The starting design is a 78-residue minibinder with this sequence: MSIRERFSAFMERLYRRAEEDVEAAYEAAIAYIEGIQNGTIRLRDKDGERVPQEEFDRFLDFMDDLEERYLARKRARQ

Its target is a SAF domain-containing protein from Micrococcales, or possibly one domain of it: MHVGPTTSEAESQRLRRSLFVVKDVRAGEEITAENVRSIRPAGGLEPRYLDVVLGRTFAKDVERGTPLSWDLV

This is the structural model for those sequences.
Amino acid sequence: MHVGPTTSEAESQRLRRSLFVVKDVRAGEEITAENVRSIRPAGGLEPRYLDVVLGRTFAKDVERGTPLSWDLV
Amino acid sequence: MSIRERFSAFMERLYRRAEEDVEAAYEAAIAYIEGIQNGTIRLRDKDGERVPQEEFDRFLDFMDDLEERYLARKRARQ
Repeated sequence: MHVGPTTSEAESQRLRRSLFVVKDVRAGEEITAENVRSIRPAGGLEPRYLDVVLGRTFAKDVERGTPLSWDLV
Repeated sequence: MSIRERFSAFMERLYRRAEEDVEAAYEAAIAYIEGIQNGTIRLRDKDGERVPQEEFDRFLDFMDDLEERYLARKRARQ
């Protein structure tokens, strides 16, 4: 059984926005709209979770450019 | 070349590319973020020199601009 190409759907998912850490931060530092942003590509939490994480603190030191994950909150 | 100079050269190329081919510029910007994610592109060298945060913020703002322009082109093609 052959399935048609999925490259268009895979590209669309790869290019979705997700949350990234965009400034170097230390554990205990507050999560703000200045140190976490919704950008492309995928890899981080979905953007709808920004309101959930704002005001919490980072669980670990994080270098900018890192996709946000629940392990970091 | 220093890590800041390499970043500036990338940004100059990105700006020029965006004037002629928004889709290619958008793809290049995304690939740059992917390079940071996978460690092939660094924002700090082993000697401690860094891309200034203000320059990185400008890049991220430009990515938002590229996205908006890309989407506007897609809508115009309908």

All structures and outcomes here are computed predictions, and none has been tested at the bench.

The binder meets the target with its second and third helices and the loop between them. Helix 2 lays Ile30 and Ile33 against the target's Pro41 and nearby hydrophobic residues, and the loop runs past the target's Arg64. Helix 3 sets Phe56 and Leu60 on the target's Val22, while its acidic Asp61, Asp64 and Glu67 face the target's Arg17, Arg37 and Arg40. Each candidate makes substitutions in the working design, meaning the best binder so far.

Do Gln53Pro and Glu67Tyr together give better predicted affinity than the starting design has? The binder's Gln53 hydrogen-bonds to the target's Val22 backbone and Arg64 and rests on its Lys23, while Glu67 forms salt bridges with target Arg17 and Arg40.

No, predicted affinity is poorer. Pro53 only grazes Arg64, Tyr67 lies against Arg40 without pairing with its charge, and the binder's Phe56 leaves Val22. Either set of lost polar contacts could be responsible.

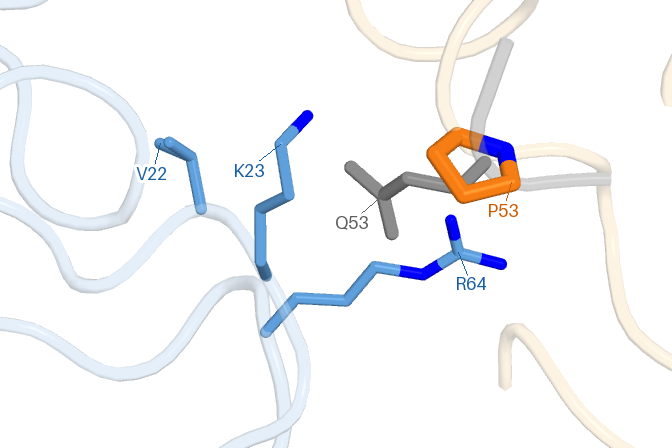
Gln53Pro beside target Val22, Lys23 and Arg64, with the old side chain in gray, the new one in orange and the target's residues in blue. Each close-up shows one of several predicted models, with close polar atoms joined by dashes; some don't hold up in repeat predictions, and the text doesn't count them.

Is Leu43Met, which replaces a loop residue resting on the target's Arg64, better, worse or a tie?

Worse, by prediction. Met43 settles against the target's Glu63 instead. The more flexible side chain may be giving up useful packing along the arginine's long stem.

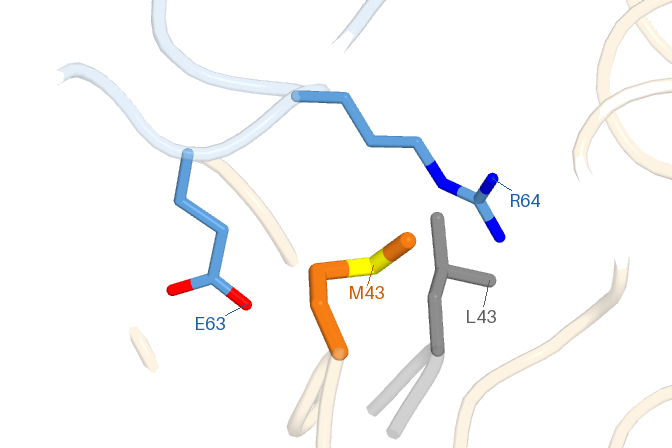
Leu43Met with target Glu63 and Arg64.

What happens to binding with Leu60Ala, which trims a helix 3 side chain nestled among the target's Val22, Arg37 and Ile39?

Predicted binding gets much weaker, and the binder can no longer be placed on the target with confidence. Alanine is probably too small to fill this spot, which suggests that Leu60 is a hydrophobic anchor.

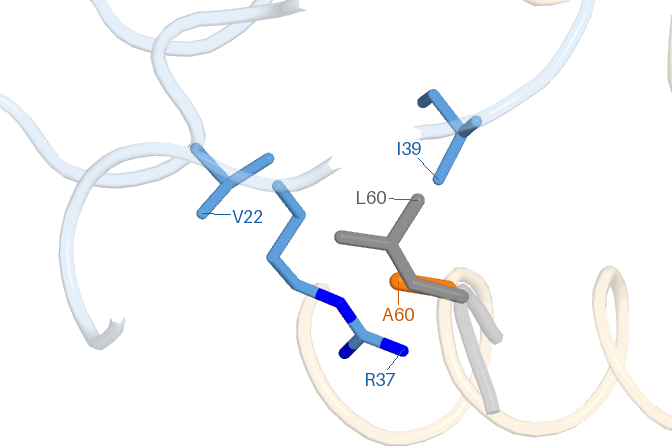
Leu60Ala with target Val22, Arg37 and Ile39.

How does binding shift, if at all, with Gln37Trp and Val51Gln? The binder's Gln37 lies on target Phe20 and Pro67, and its Val51 makes a backbone hydrogen bond to target Arg64.

It is predicted to shift downward. Trp37 also reaches target Gly43, and Gln51 adds a hydrogen bond to Arg64. On helix 3, however, Leu60 and Asp61 lose target Arg37, and Asp64 loses target Arg17. The larger residues may nudge the binder out of position, though their separate effects are unknown.

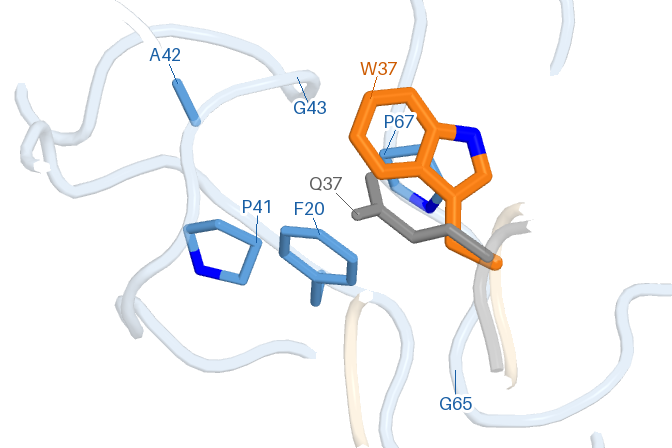
Gln37Trp with target residues including Phe20, Gly43 and Pro67.

What is the expected outcome of Glu34Gln, given that the binder's glutamate forms a salt bridge with target Arg14 and touches target Pro41?

Binding is likely comparable to that of the working design, which stays as it is. Gln34 keeps the contact with Pro41 and drops the salt bridge, so that charge pair appears to contribute little.

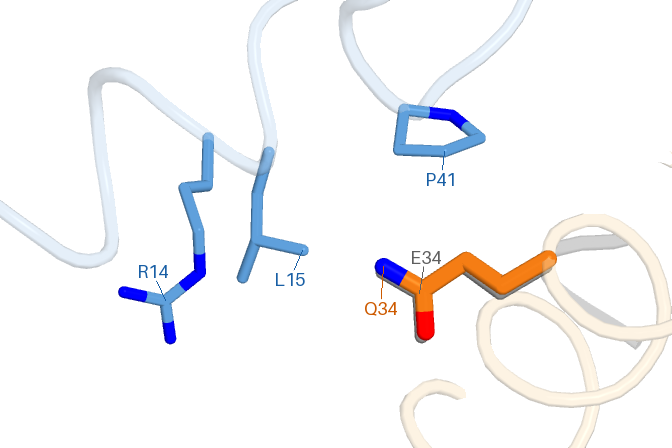
Glu34Gln with target Arg14, Leu15 and Pro41.

Does Gln37Met, at the helix 2 position lying on the target's Phe20 and Pro67, give better predicted affinity than the working design has?

Yes, predicted affinity is better, and this candidate becomes the working design. Met37 keeps both contacts and also reaches the target's Pro41. A flexible, nonpolar chain plausibly suits these aromatic and proline rings better than a polar amide does.

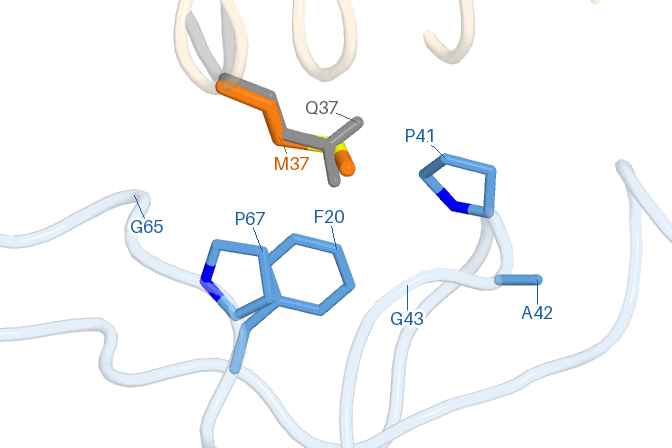
Gln37Met with target residues including Phe20, Pro41 and Pro67.

Is the pairing of Leu43Tyr and Val51Arg better, worse or a tie? Both original loop residues hold the target's Arg64, Leu43 by packing and Val51 through a backbone hydrogen bond.

Far worse, in the prediction. The new residues keep those contacts, but the binder's Met37 loses target Pro41, its Leu60 loses target Arg37, and its Asp64 loses target Arg17. Extra bulk in the loop, or a positive charge near Arg64, may unsettle the wider interface.

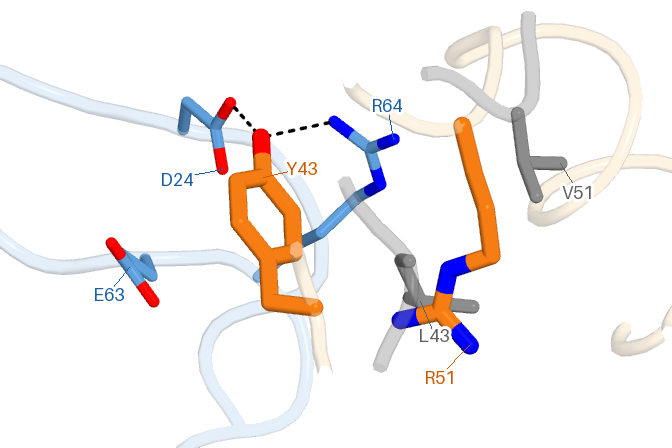
Leu43Tyr and Val51Arg with target Asp24, Glu63 and Arg64.

What happens to binding with Gln53Glu, which puts an acid in place of the amide that hydrogen-bonds to the target's Val22 backbone and Arg64?

Modelled binding gets weaker. Glu53 still rests on target Lys23, but the hydrogen bonds go and the binder's Phe56 leaves Val22. A new salt bridge from binder Asp57 to Lys23 does not compensate. Glutamate has nearly glutamine's shape but cannot donate a hydrogen bond, which is probably what this site needs.

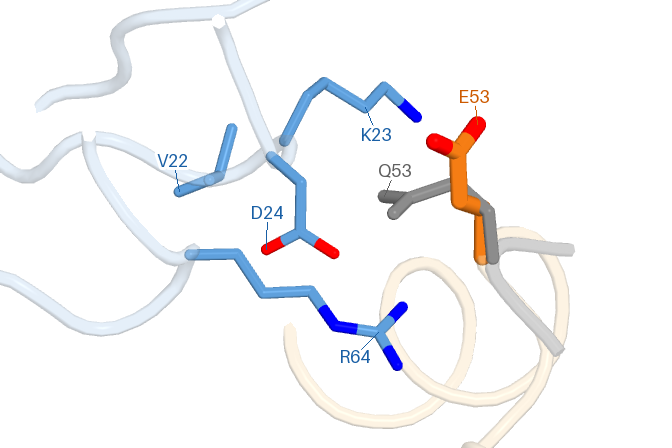
Gln53Glu with target Val22, Lys23, Asp24 and Arg64.

How does binding shift, if at all, with Ile30Ala and Gln53Leu? The binder's Ile30 sits against target Leu15, Arg40 and Pro41, and its Gln53 hydrogen-bonds to target Val22 and Arg64.

Computed binding shifts sharply downward, and no reliable bound arrangement emerges. Alanine offers less packing surface and leucine's side chain cannot hydrogen-bond, so both may contribute.

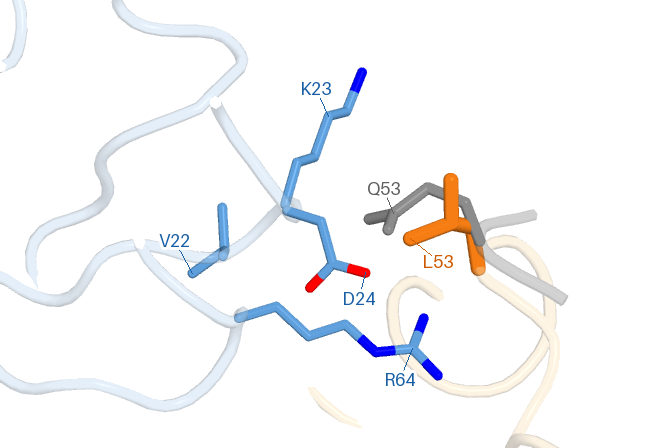
Gln53Leu with target Val22, Lys23, Asp24 and Arg64.

What outcome is expected from Met63Gln, at a helix 3 position that only brushes the target's Arg40?

Binding is likely comparable, and the working design is unchanged. Gln63 leans on Arg40 and hydrogen-bonds to its backbone. The new bond may only repay the cost of taking the amide out of water.

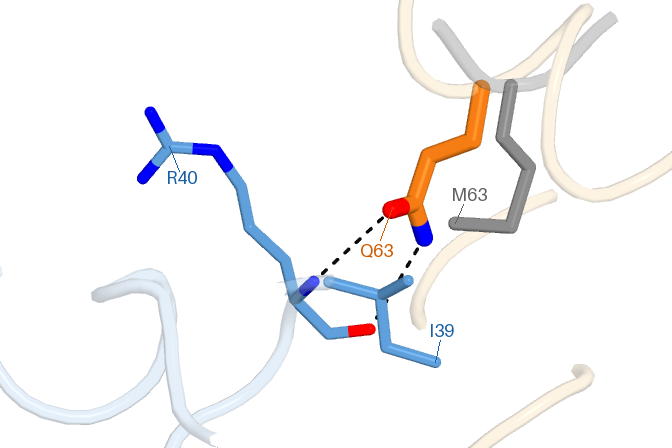
Met63Gln with target Ile39 and Arg40.

Do Arg50Tyr and Gln53Asp give better predicted affinity than the working design has? The binder's Arg50 forms a salt bridge with target Asp24, and its Gln53 engages target Val22, Lys23 and Arg64.

No, predicted affinity is poorer. Tyr50 finds no lasting partner. Asp53 pairs with Arg64's charge but lacks the bond to Val22's backbone, and the binder's Phe56 again leaves Val22. The resemblance to Gln53Glu points toward position 53, although the tyrosine may share the blame.

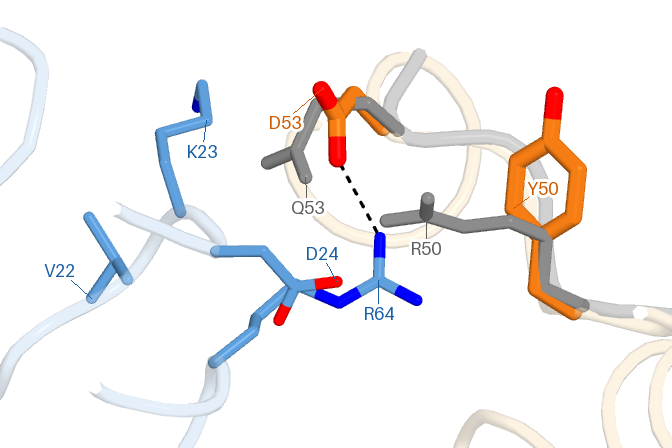
Gln53Asp and Arg50Tyr with target Val22, Lys23, Asp24 and Arg64.

Is Glu34Phe better, worse or a tie, with an aromatic ring replacing the acid that meets the target's Arg14 and Pro41?

A predicted tie, so the binder keeps Glu34. Like glutamine, phenylalanine stays on Pro41 and gives up the salt bridge, again suggesting that the charge here is dispensable.

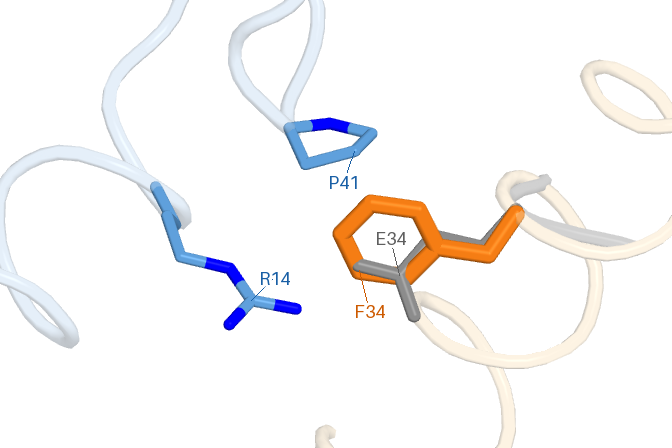
Glu34Phe with target Arg14 and Pro41.

What happens to binding with Glu27Tyr and Val51Glu? In the working design, Glu27 pairs with target Arg14 while lying near the like-charged target Glu11, and Val51 has its backbone hydrogen bond to target Arg64.

Binding is predicted to weaken. Tyr27 rests on target Leu15, and Glu51 adds a salt bridge with Arg64 to the backbone bond. Losing position 27's pairing with Arg14, along with binder Leu60's contact with target Arg37, may outweigh these gains, but the contacts give no clear explanation.

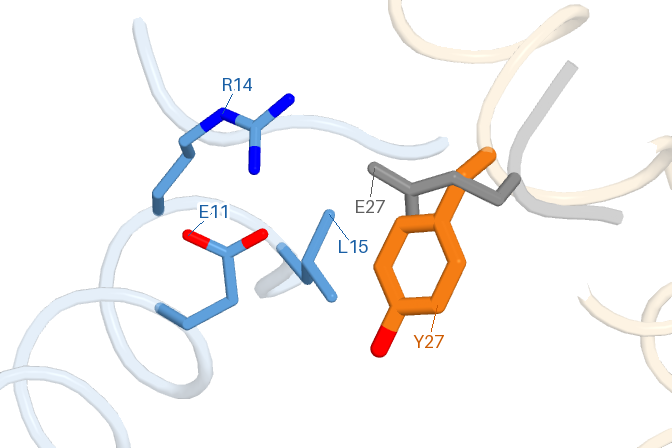
Glu27Tyr with target Glu11, Arg14 and Leu15.

How does binding shift, if at all, with Leu43Pro and Asp61Tyr? The binder's Leu43 lies along target Arg64, and its Asp61 forms a salt bridge with target Arg37.

The predicted shift is downward. Pro43 moves to target Glu63, as methionine does, and Tyr61 hardly reaches Arg37. The binder's Phe56 and Leu60 also lose target Val22 and Arg37, respectively. A stiffened loop and a missing charge pair are both plausible causes.

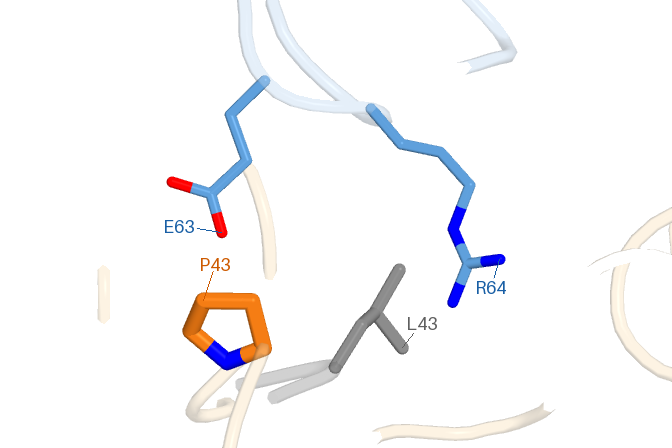
Leu43Pro with target Glu63 and Arg64.

What is the expected outcome of Glu34Ser with Arg44Pro? The binder's Glu34 meets target Arg14 and Pro41, while its Arg44 only skims target Asp24 and Glu63 in the working design.

Binding is likely to be severely impaired. Ser34 scarcely reaches Pro41, and Pro44 has no stable contact with the target. The binder's Ile33 also loses target Phe20, and its Leu43 loses target Arg64. Since position 34 tolerates other uncharged residues, proline may be distorting the loop, though serine's small size could matter too.

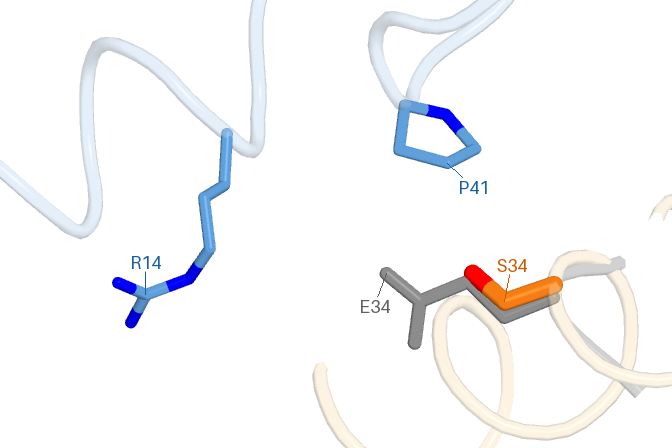
Glu34Ser with target Arg14 and Pro41.

Does Arg50Lys, at the loop position that forms a salt bridge with the target's Asp24, give better predicted affinity?

No, predicted affinity is about equal, and the arginine stays. Lys50 makes only glancing contact with target Asp24 and Arg64, so a firm salt bridge here seems unnecessary.

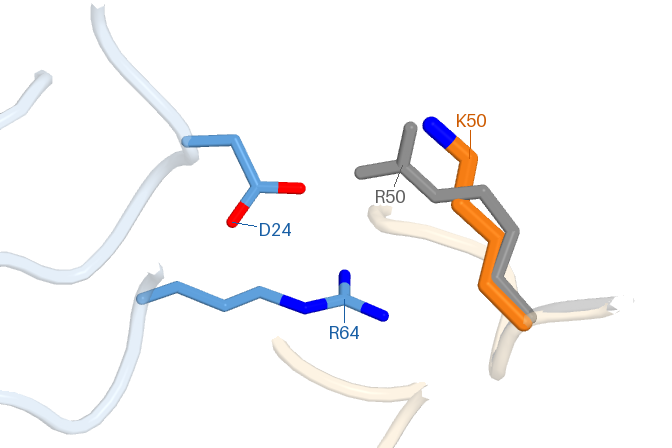
Arg50Lys with target Asp24 and Arg64.

Is Ile36Leu with Met63Gln better, worse or a tie? The binder's Ile36 rests on target Gly65, and its Met63 lightly touches target Arg40.

Better, by prediction, and both substitutions enter the working design. Leu36 stays on Gly65, Gln63 hydrogen-bonds to Arg40's backbone, and the binder's Arg42 gains a salt bridge with target Glu63. Because Met63Gln alone is a tie, the gain probably comes from Leu36 or from the combination. Leucine branches farther from the backbone than isoleucine, which may help the helix and adjoining loop settle.

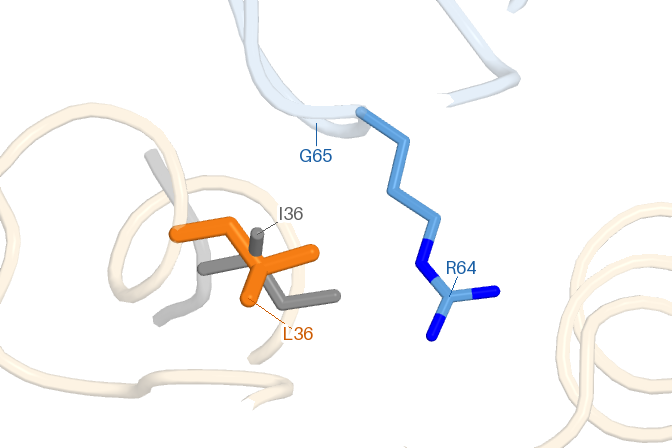
Ile36Leu with target Arg64 and Gly65.

What outcome is expected from Ala31Gly, at a helix 2 position that has no consistent contact with the target?

Binding is likely comparable, so the alanine stays. Gly31 does not engage the target either. Glycine tends to loosen helices, but no such cost is evident here.

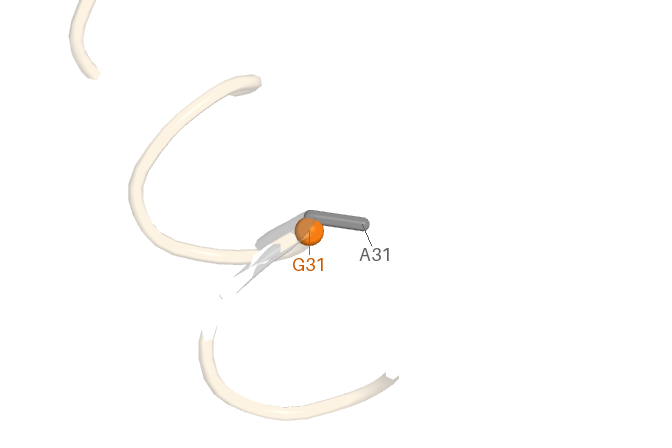
Ala31Gly, with no target residue near enough to be drawn.

The best design overall carries Ile36Leu, Gln37Met and Met63Gln. It is predicted to bind far better than the starting design, and its interface is modelled with confidence.

Its sequence is: MSIRERFSAFMERLYRRAEEDVEAAYEAAIAYIEGLMNGTIRLRDKDGERVPQEEFDRFLDFQDDLEERYLARKRARQ

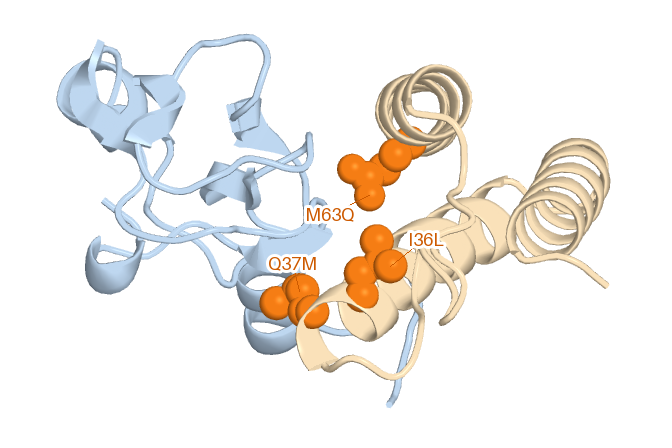
The whole final complex, with the target in pale blue, the binder in pale orange and the side chains changed by Ile36Leu, Gln37Met and Met63Gln as orange spheres.

What, then, does this target want from a binder?

The predictions favor nonpolar side chains over two patches. Around the target's Phe20, Pro41 and Pro67, the binder uses Ile30, Ile33 and a flexible Met37, with Leu36 nearby on target Gly65. Around the target's Val22, it uses Phe56 and Leu60, the latter needing more bulk than alanine offers.

They also favor particular polar partners. The binder's Gln53 appears to need its hydrogen-bond donor for the target's Val22 backbone, and every candidate that replaces it fares worse. The binder's Gln63 can bond to the backbone of target Arg40, though it brings no clear gain alone. The binder's Asp61, Asp64 and Glu67 complement the target's Arg17, Arg37 and Arg40 and seem worth keeping acidic, although none is tested singly.

The predictions discourage shrinking the hydrophobic anchors or disturbing the binder's loop, where Leu43 and Val51 hold target Arg64. Candidates with proline or larger residues in that loop all lose ground, mostly alongside a second substitution. There is more freedom at binder position 34, which accepts glutamine or phenylalanine, at 31, which accepts glycine, and at 50, which accepts lysine. A new local contact seems to help only when the rest of the interface stays seated.